# Designing a nanobody against a sugar isomerase domain

The target was a sugar isomerase domain-containing protein from a Hydrogenedentes bacterium.

Target sequence: MCKRRGRFSTRLNPPKSEPIHAAADLIARSLIKNGVWHVFGAGHSHLIAEEAYSRMGGLAPVNAVLFPPLMLHEGPVSARRMARIPGIAKVLFERADLRPGEVLTIISNSGRDAVPIEMALLAREKGVSTVAVTSLAQARLAKNSPGFNVKLFEICDVVIDNCTGEGDAALKITGTESLVGPMSTLAGVAVIQQITYLIARAFVESGREAPVFRSVHAAGGEQWNARLVQVFGARAHLR

Starting nanobody, numbered sequentially rather than by an antibody scheme: DVQLQASGGGSVQAGGSLRLSCVASQNISNKYLLGWYRQVPGSQRERVALISNDYIDYAGSVEGRFTISRDNAKNSIYLQMNNLKPEDSAVYYCRAVNRELYWGQGTQVTVSS

All structures and effects on binding described here were computed, not measured, and reflect how a structure prediction model judged the interface.

## The CDR3 and CDR1 loops

The first step changed the binder's Arg99 to Glu in CDR3, and predicted affinity decreased sharply. Arg99 had formed a salt bridge with target Glu118 and rested against Leu121 and Phe148, whereas the variant could not be placed reliably. Reversing the charge probably turned attraction to Glu118 into repulsion.

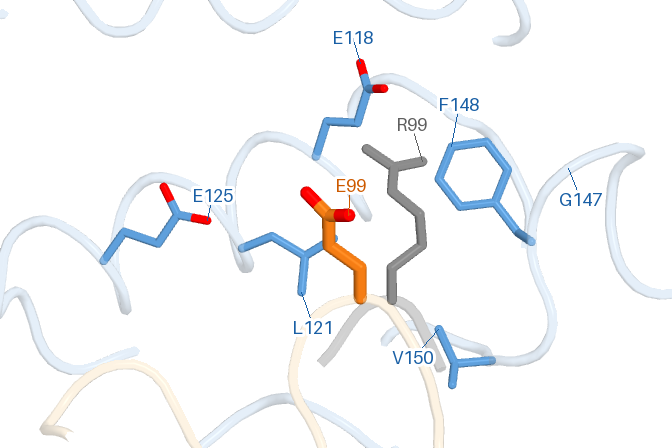
Arg99 to Glu is overlaid on the parent's pose, with the old side chain gray, the new one orange, and target residues including Glu118, Leu121 and Phe148 blue. Throughout, dashed lines are the polar contacts of just the one model drawn; a bond that most other predictions lack is treated as absent in the text.

Changing the neighboring Asn98 to Ile also gave a large predicted loss. Asn98 had only grazed target Leu121, Val150 and Ile155, and the variant had no dependable pose. Such light contacts did not explain the result, though a branched side chain may have disturbed the shape of CDR3.

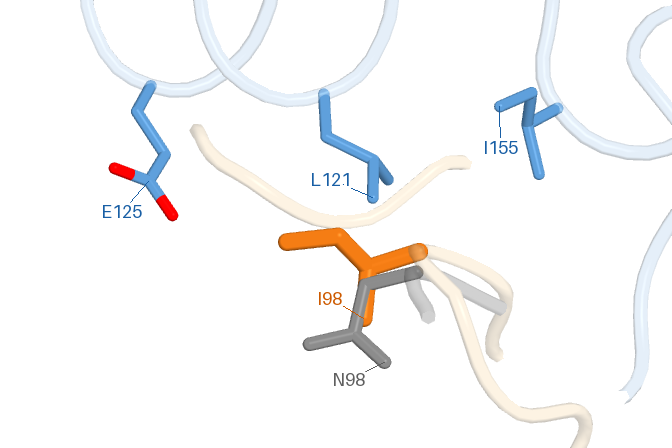
Asn98 to Ile is overlaid on the parent's pose near target Leu121, Glu125 and Ile155.

The next step combined Tyr32 to Arg with Leu33 to Tyr in CDR1, and the variant was expected to be a much weaker binder. Tyr32 had brushed target Arg124, while Leu33 had packed against Ile155. No convincing complex emerged. Charge repulsion or crowding could have contributed, but the mutations were not separated.

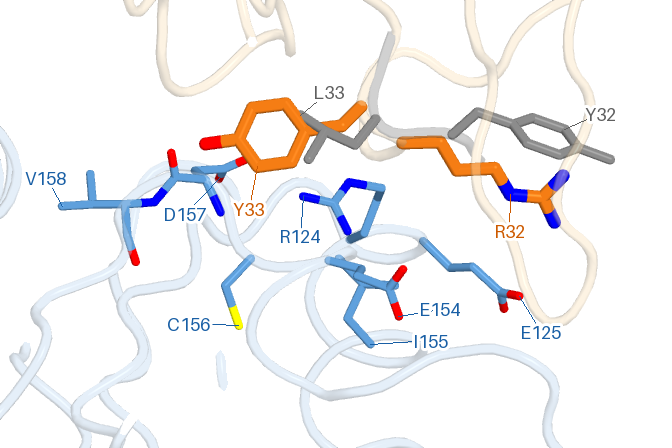
Tyr32 to Arg and Leu33 to Tyr are overlaid on the parent's pose near target Arg124, Ile155 and Asp157.

## The target loops bearing Asn149 and Asp157

Still on the starting sequence, Ser52 to Gly in CDR2 and Glu100 to Asp in CDR3 together gave a predicted gain. Gly52 gave up serine's hydrogen bond to target Asp157. The shorter Asp100 kept a hydrogen bond to target Asn149 but no longer packed against it.

Elsewhere, binder Leu33 and Tyr55 gained packing against target Arg124 and Ala22, respectively, and binder Asp54 gained a backbone hydrogen bond to target Arg29. Binder Arg95 lost its hydrogen bond to the backbone of target Glu154, and binder Val97 stopped packing against Ile155. The smaller residues may have let the loops settle differently, although neither could be credited alone. This double mutant became the parent sequence.

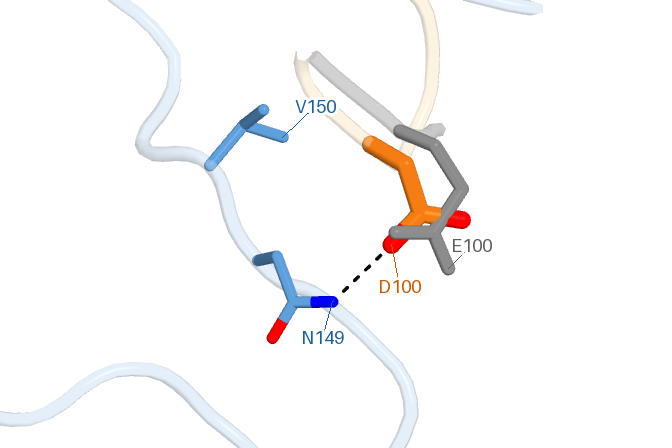
Glu100 to Asp is shown beside target Asn149 and Val150.

Mutating Arg99 to Val was predicted to diminish binding greatly. Valine preserved the packing against target Phe148 and the backbone-to-backbone hydrogen bond with Asn149, and binder Val97 regained its contact with target Ile155. The salt bridge to Glu118 disappeared, however, which suggested that nonpolar contact could not replace the charge pair.

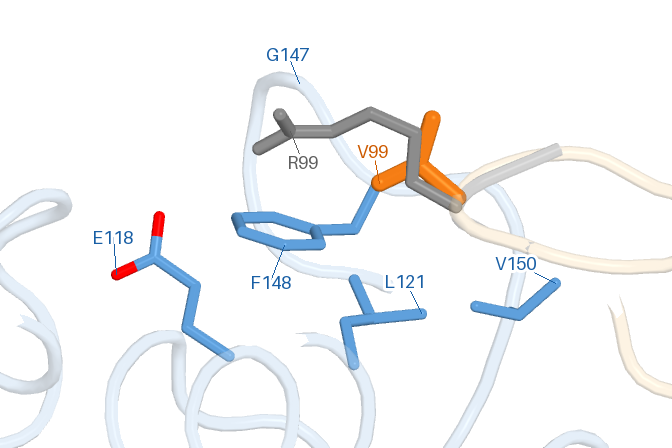
Arg99 to Val is shown with target Glu118, Leu121 and Phe148.

## Around the target helix bearing Arg124

A large predicted loss followed the mutation of Tyr32 to Trp in CDR1. Tyrosine had made only glancing contact with target Arg124, yet the variant lacked a trustworthy pose. The contacts offered no clear cause; perhaps the larger ring fitted poorly within the binder's own loops.

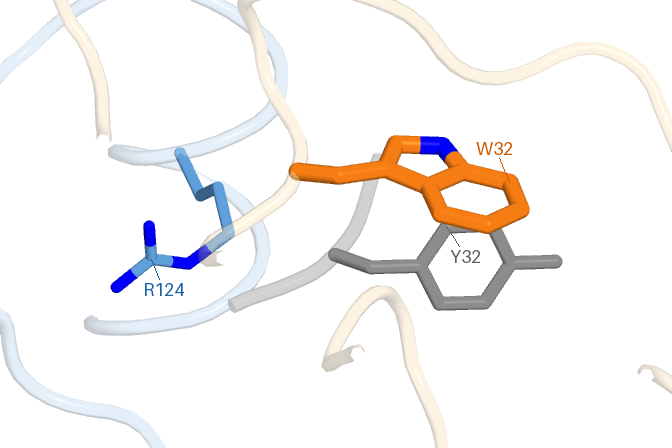
Tyr32 to Trp is shown next to target Arg124.

With Arg95 changed to Asp at the base of CDR3, predicted affinity decreased steeply. Arg95 had lain at the edge of target Glu154. Asp95 formed a salt bridge with target Arg124, but the nanobody adopted a different pose. A new charge pair was therefore no guarantee of a better interface overall.

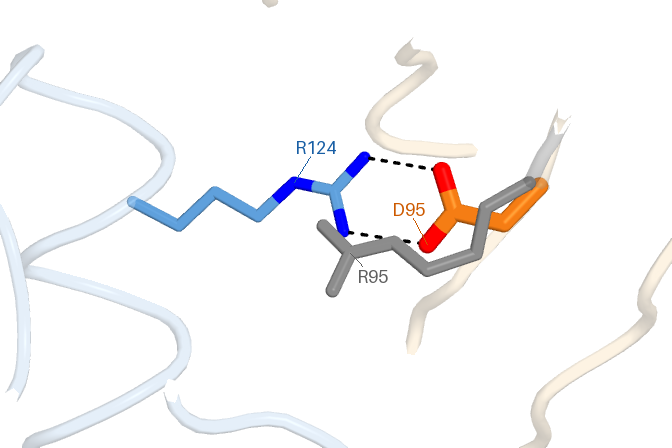
Arg95 to Asp is shown near target Arg124, with the parent binder laid onto the new pose.

The CDR1 mutation Asn30 to Asp was expected to make a far weaker binder. Asn30 had leaned against target Glu125, whereas Asp30 merely skimmed Arg124. Binder Arg95 and Val97 recovered their original contacts without rescuing the design. Losing the fit against Glu125 was a plausible cause, perhaps aggravated by the like charge.

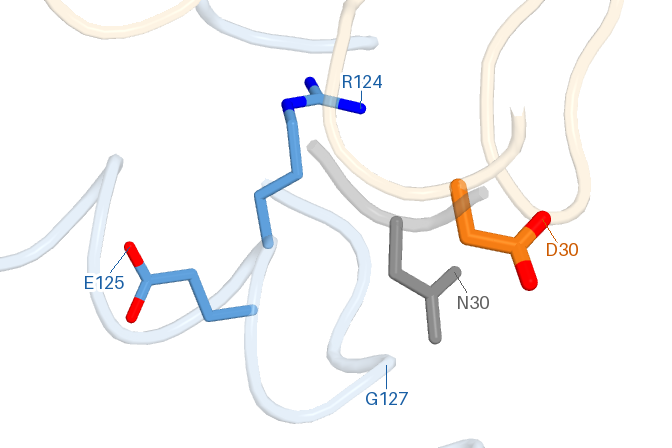
Asn30 to Asp is shown with target Arg124, Glu125 and Gly127.

## Along the target loop from Phe148 to Val150

Changing Leu101 to Ile in CDR3 was predicted to boost binding. Both side chains packed against target Val150, so the contacts did not account for the difference. Moving the branch closer to the backbone may have improved the hydrophobic fit or steadied the loop. Ile101 joined the parent sequence.

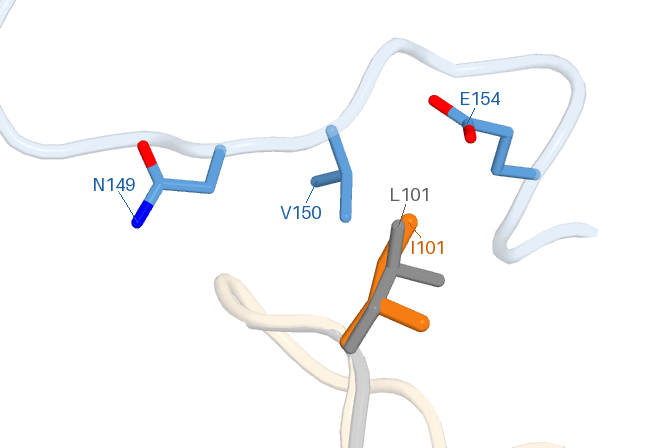
Leu101 to Ile is shown beside target Asn149, Val150 and Glu154.

Pairing Asn30 to Glu with Arg99 to Ile produced a large predicted loss. Glu30 lost the packing against target Glu125 and only brushed Arg124. Ile99 retained contact with target Phe148 and the backbone hydrogen bond with Asn149, but could not form the salt bridge to Glu118. This step alone could not apportion the cost.

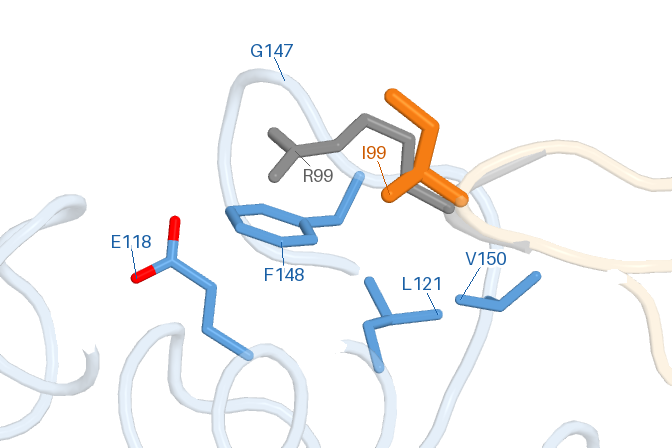
Arg99 to Ile is shown with target Glu118, Leu121 and Phe148.

When Arg99 to Ile was made by itself, predicted affinity again decreased greatly. The parent's arginine had engaged target Glu118, Phe148 and Asn149, while this variant could not be positioned with confidence. The mutation was thus sufficient for a large loss, consistent with a need for positive charge opposite Glu118.

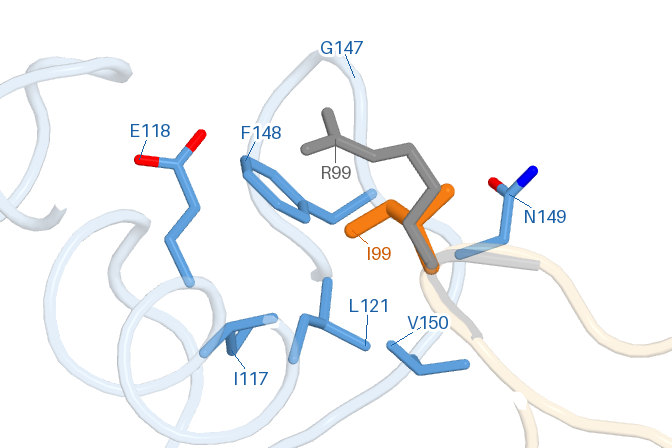
Arg99 to Ile alone is overlaid on the parent's pose near target Glu118, Phe148 and Asn149.

## Target Asp157 and the stretch from Glu118 to Ser129

In CDR2, Asn53 to Thr increased predicted affinity. Asn53 had touched target Gly127 and hydrogen-bonded to the backbone of Val128. Thr53 traded that bond for broader packing across Gly127, Val128 and Ser129, and its backbone formed a hydrogen bond to target Asp157. The compact side chain apparently sat well where the target loop entered a strand. Thr53 was carried into the parent sequence.

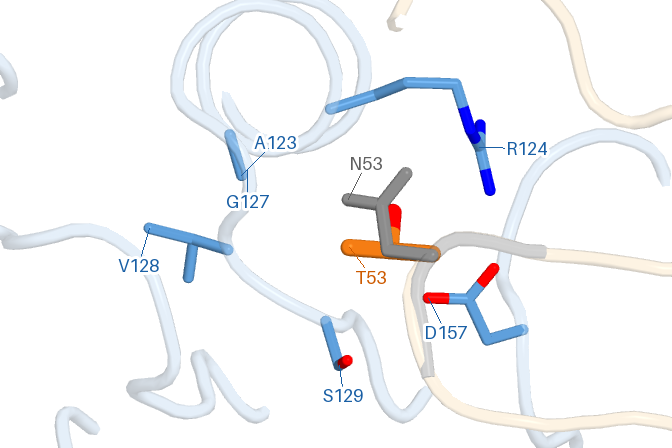
Asn53 to Thr is shown with target Gly127, Val128, Ser129 and Asp157.

The CDR1 mutation Leu33 to Trp gave a predicted loss. Leucine had packed against target Ile155. Tryptophan also reached Ala120, Leu121, Arg124 and Cys156, and hydrogen-bonded to Asp157 and the Ile155 backbone. Binder Ser29, Tyr32 and Thr53 even gained hydrogen bonds to target Arg124. These richer contacts did not explain the outcome, though accommodating the bulky ring may have introduced strain.

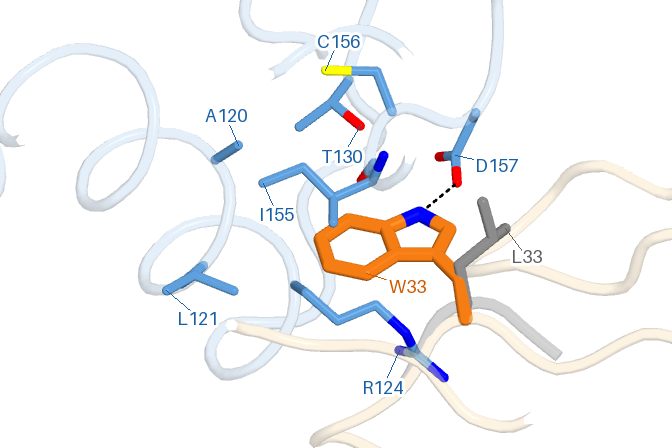
Leu33 to Trp is shown among target Ala120, Leu121, Arg124, Ile155, Cys156 and Asp157.

Together, Asn30 to His in CDR1 and Asp54 to Tyr in CDR2 were predicted to diminish binding severely. His30 kept only faint contact with target Arg124 and Glu125. Tyr54 replaced an aspartate that by then scarcely met the target, packing against Gly101 and making a backbone hydrogen bond to Arg29. Meanwhile, binder Thr53 lost its packing against target Gly127 and Val128 and its bond to Asp157. The lost contacts seemed to outweigh the new ones, though neither mutation was isolated.

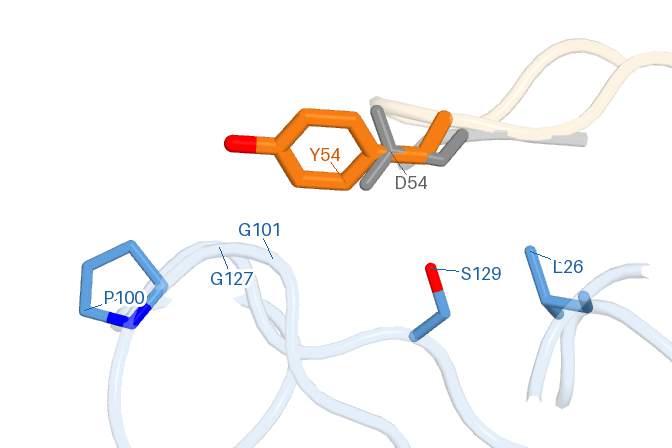
Asp54 to Tyr is shown near target Leu26, Gly101, Gly127 and Ser129.

A variant carrying Asn30 to Gln and Thr53 to Phe was expected to be a much weaker binder. Gln30 exchanged packing against target Glu125 for light touches from Arg124 to Gly127. Phe53 still met target Gly127 but lost Val128, Ser129 and the bond to Asp157. Either larger side chain may have prevented a close approach.

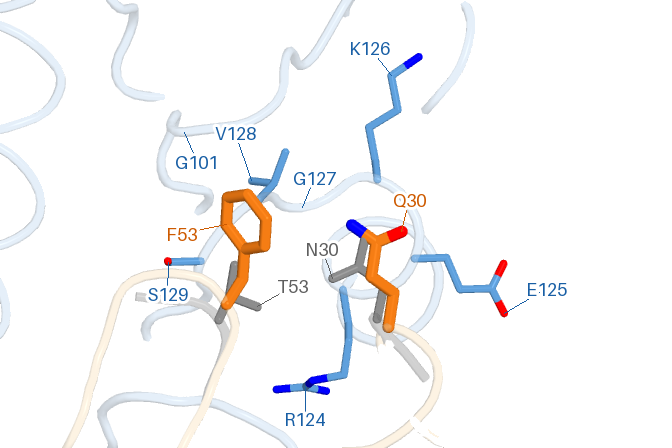
Asn30 to Gln and Thr53 to Phe are shown along target Arg124 through Ser129.

Repeating Arg99 to Glu in CDR3, now on the updated parent sequence, brought a large predicted loss. Where arginine had paired with target Glu118 and lain against Phe148, glutamate again yielded no reliable complex. The mutations retained elsewhere apparently could not offset the charge reversal.

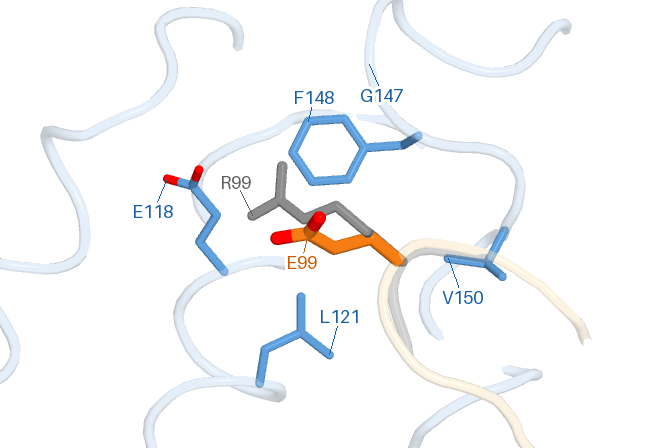
Arg99 to Glu is overlaid on the parent's pose near target Glu118, Leu121 and Phe148.

Changing Leu33 to Ile in CDR1 decreased predicted affinity sharply. Ile33 kept the contact with target Ile155 and added Arg124 and Cys156, but binder Asn30 lost its packing against target Glu125. Branching near the backbone may have shifted CDR1. As with tryptophan, touching more of the target did not help.

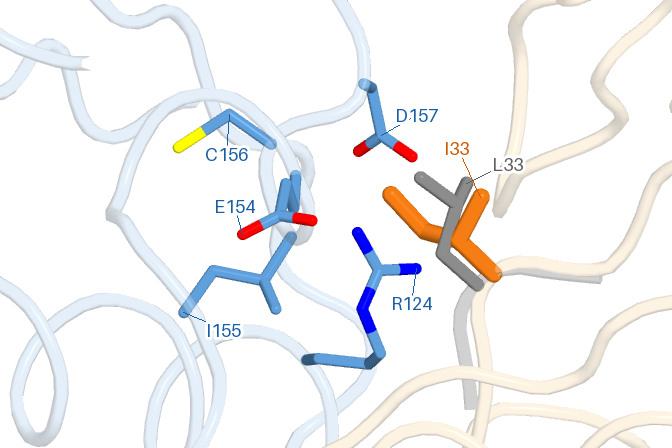
Leu33 to Ile is shown with target Arg124, Ile155 and Cys156.

## The whole interface

The best design carried Ser52 to Gly, Asn53 to Thr, Glu100 to Asp and Leu101 to Ile. It was expected to be a far stronger binder than the starting nanobody, and its interface was modelled with confidence.

Final sequence: DVQLQASGGGSVQAGGSLRLSCVASQNISNKYLLGWYRQVPGSQRERVALIGTDYIDYAGSVEGRFTISRDNAKNSIYLQMNNLKPEDSAVYYCRAVNRDIYWGQGTQVTVSS

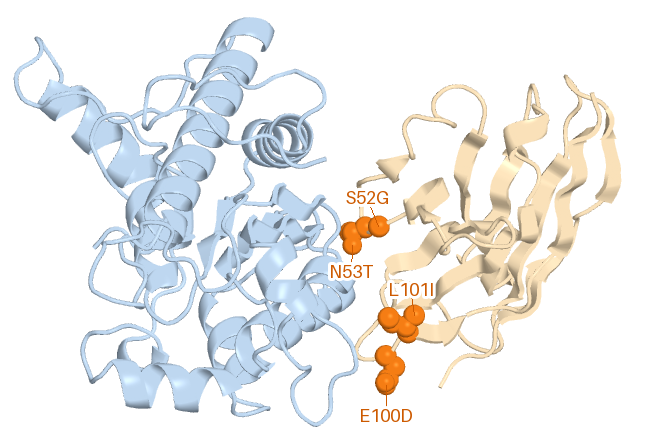
The final complex is shown with the target pale blue, the binder pale orange and the side chains that differ from the start as orange spheres.

In CDR3, the predictions favored a long, positive side chain at position 99, where arginine paired with target Glu118 and packed against Phe148. Glu, Val and Ile all brought large predicted losses there. Beside it, the favored design used Asp100 to hydrogen-bond with target Asn149 and the hydrophobic Ile101 to cover Val150.

In CDR2, the predictions favored a compact Thr53 against target Gly127 through Ser129, with its backbone bonded to Asp157. Gly52 was supported only in combination with Asp100. The aromatic Tyr55 lay against target Ala22, Asp157 and Val158 but was never varied. In CDR1, the preferred residues were a neutral Asn30 against target Glu125 and Leu33 against Ile155.

The predictions argued against acidic residues at binder positions 30, 95 and 99, and against Trp or Ile at 33. They also called for care with Tyr32, Arg95 and Asn98, whose tested replacements fared badly despite their light contact with the target. Overall, they favored modest changes in side-chain shape that preserved the salt bridge to Glu118 and the fit of the neighboring loops.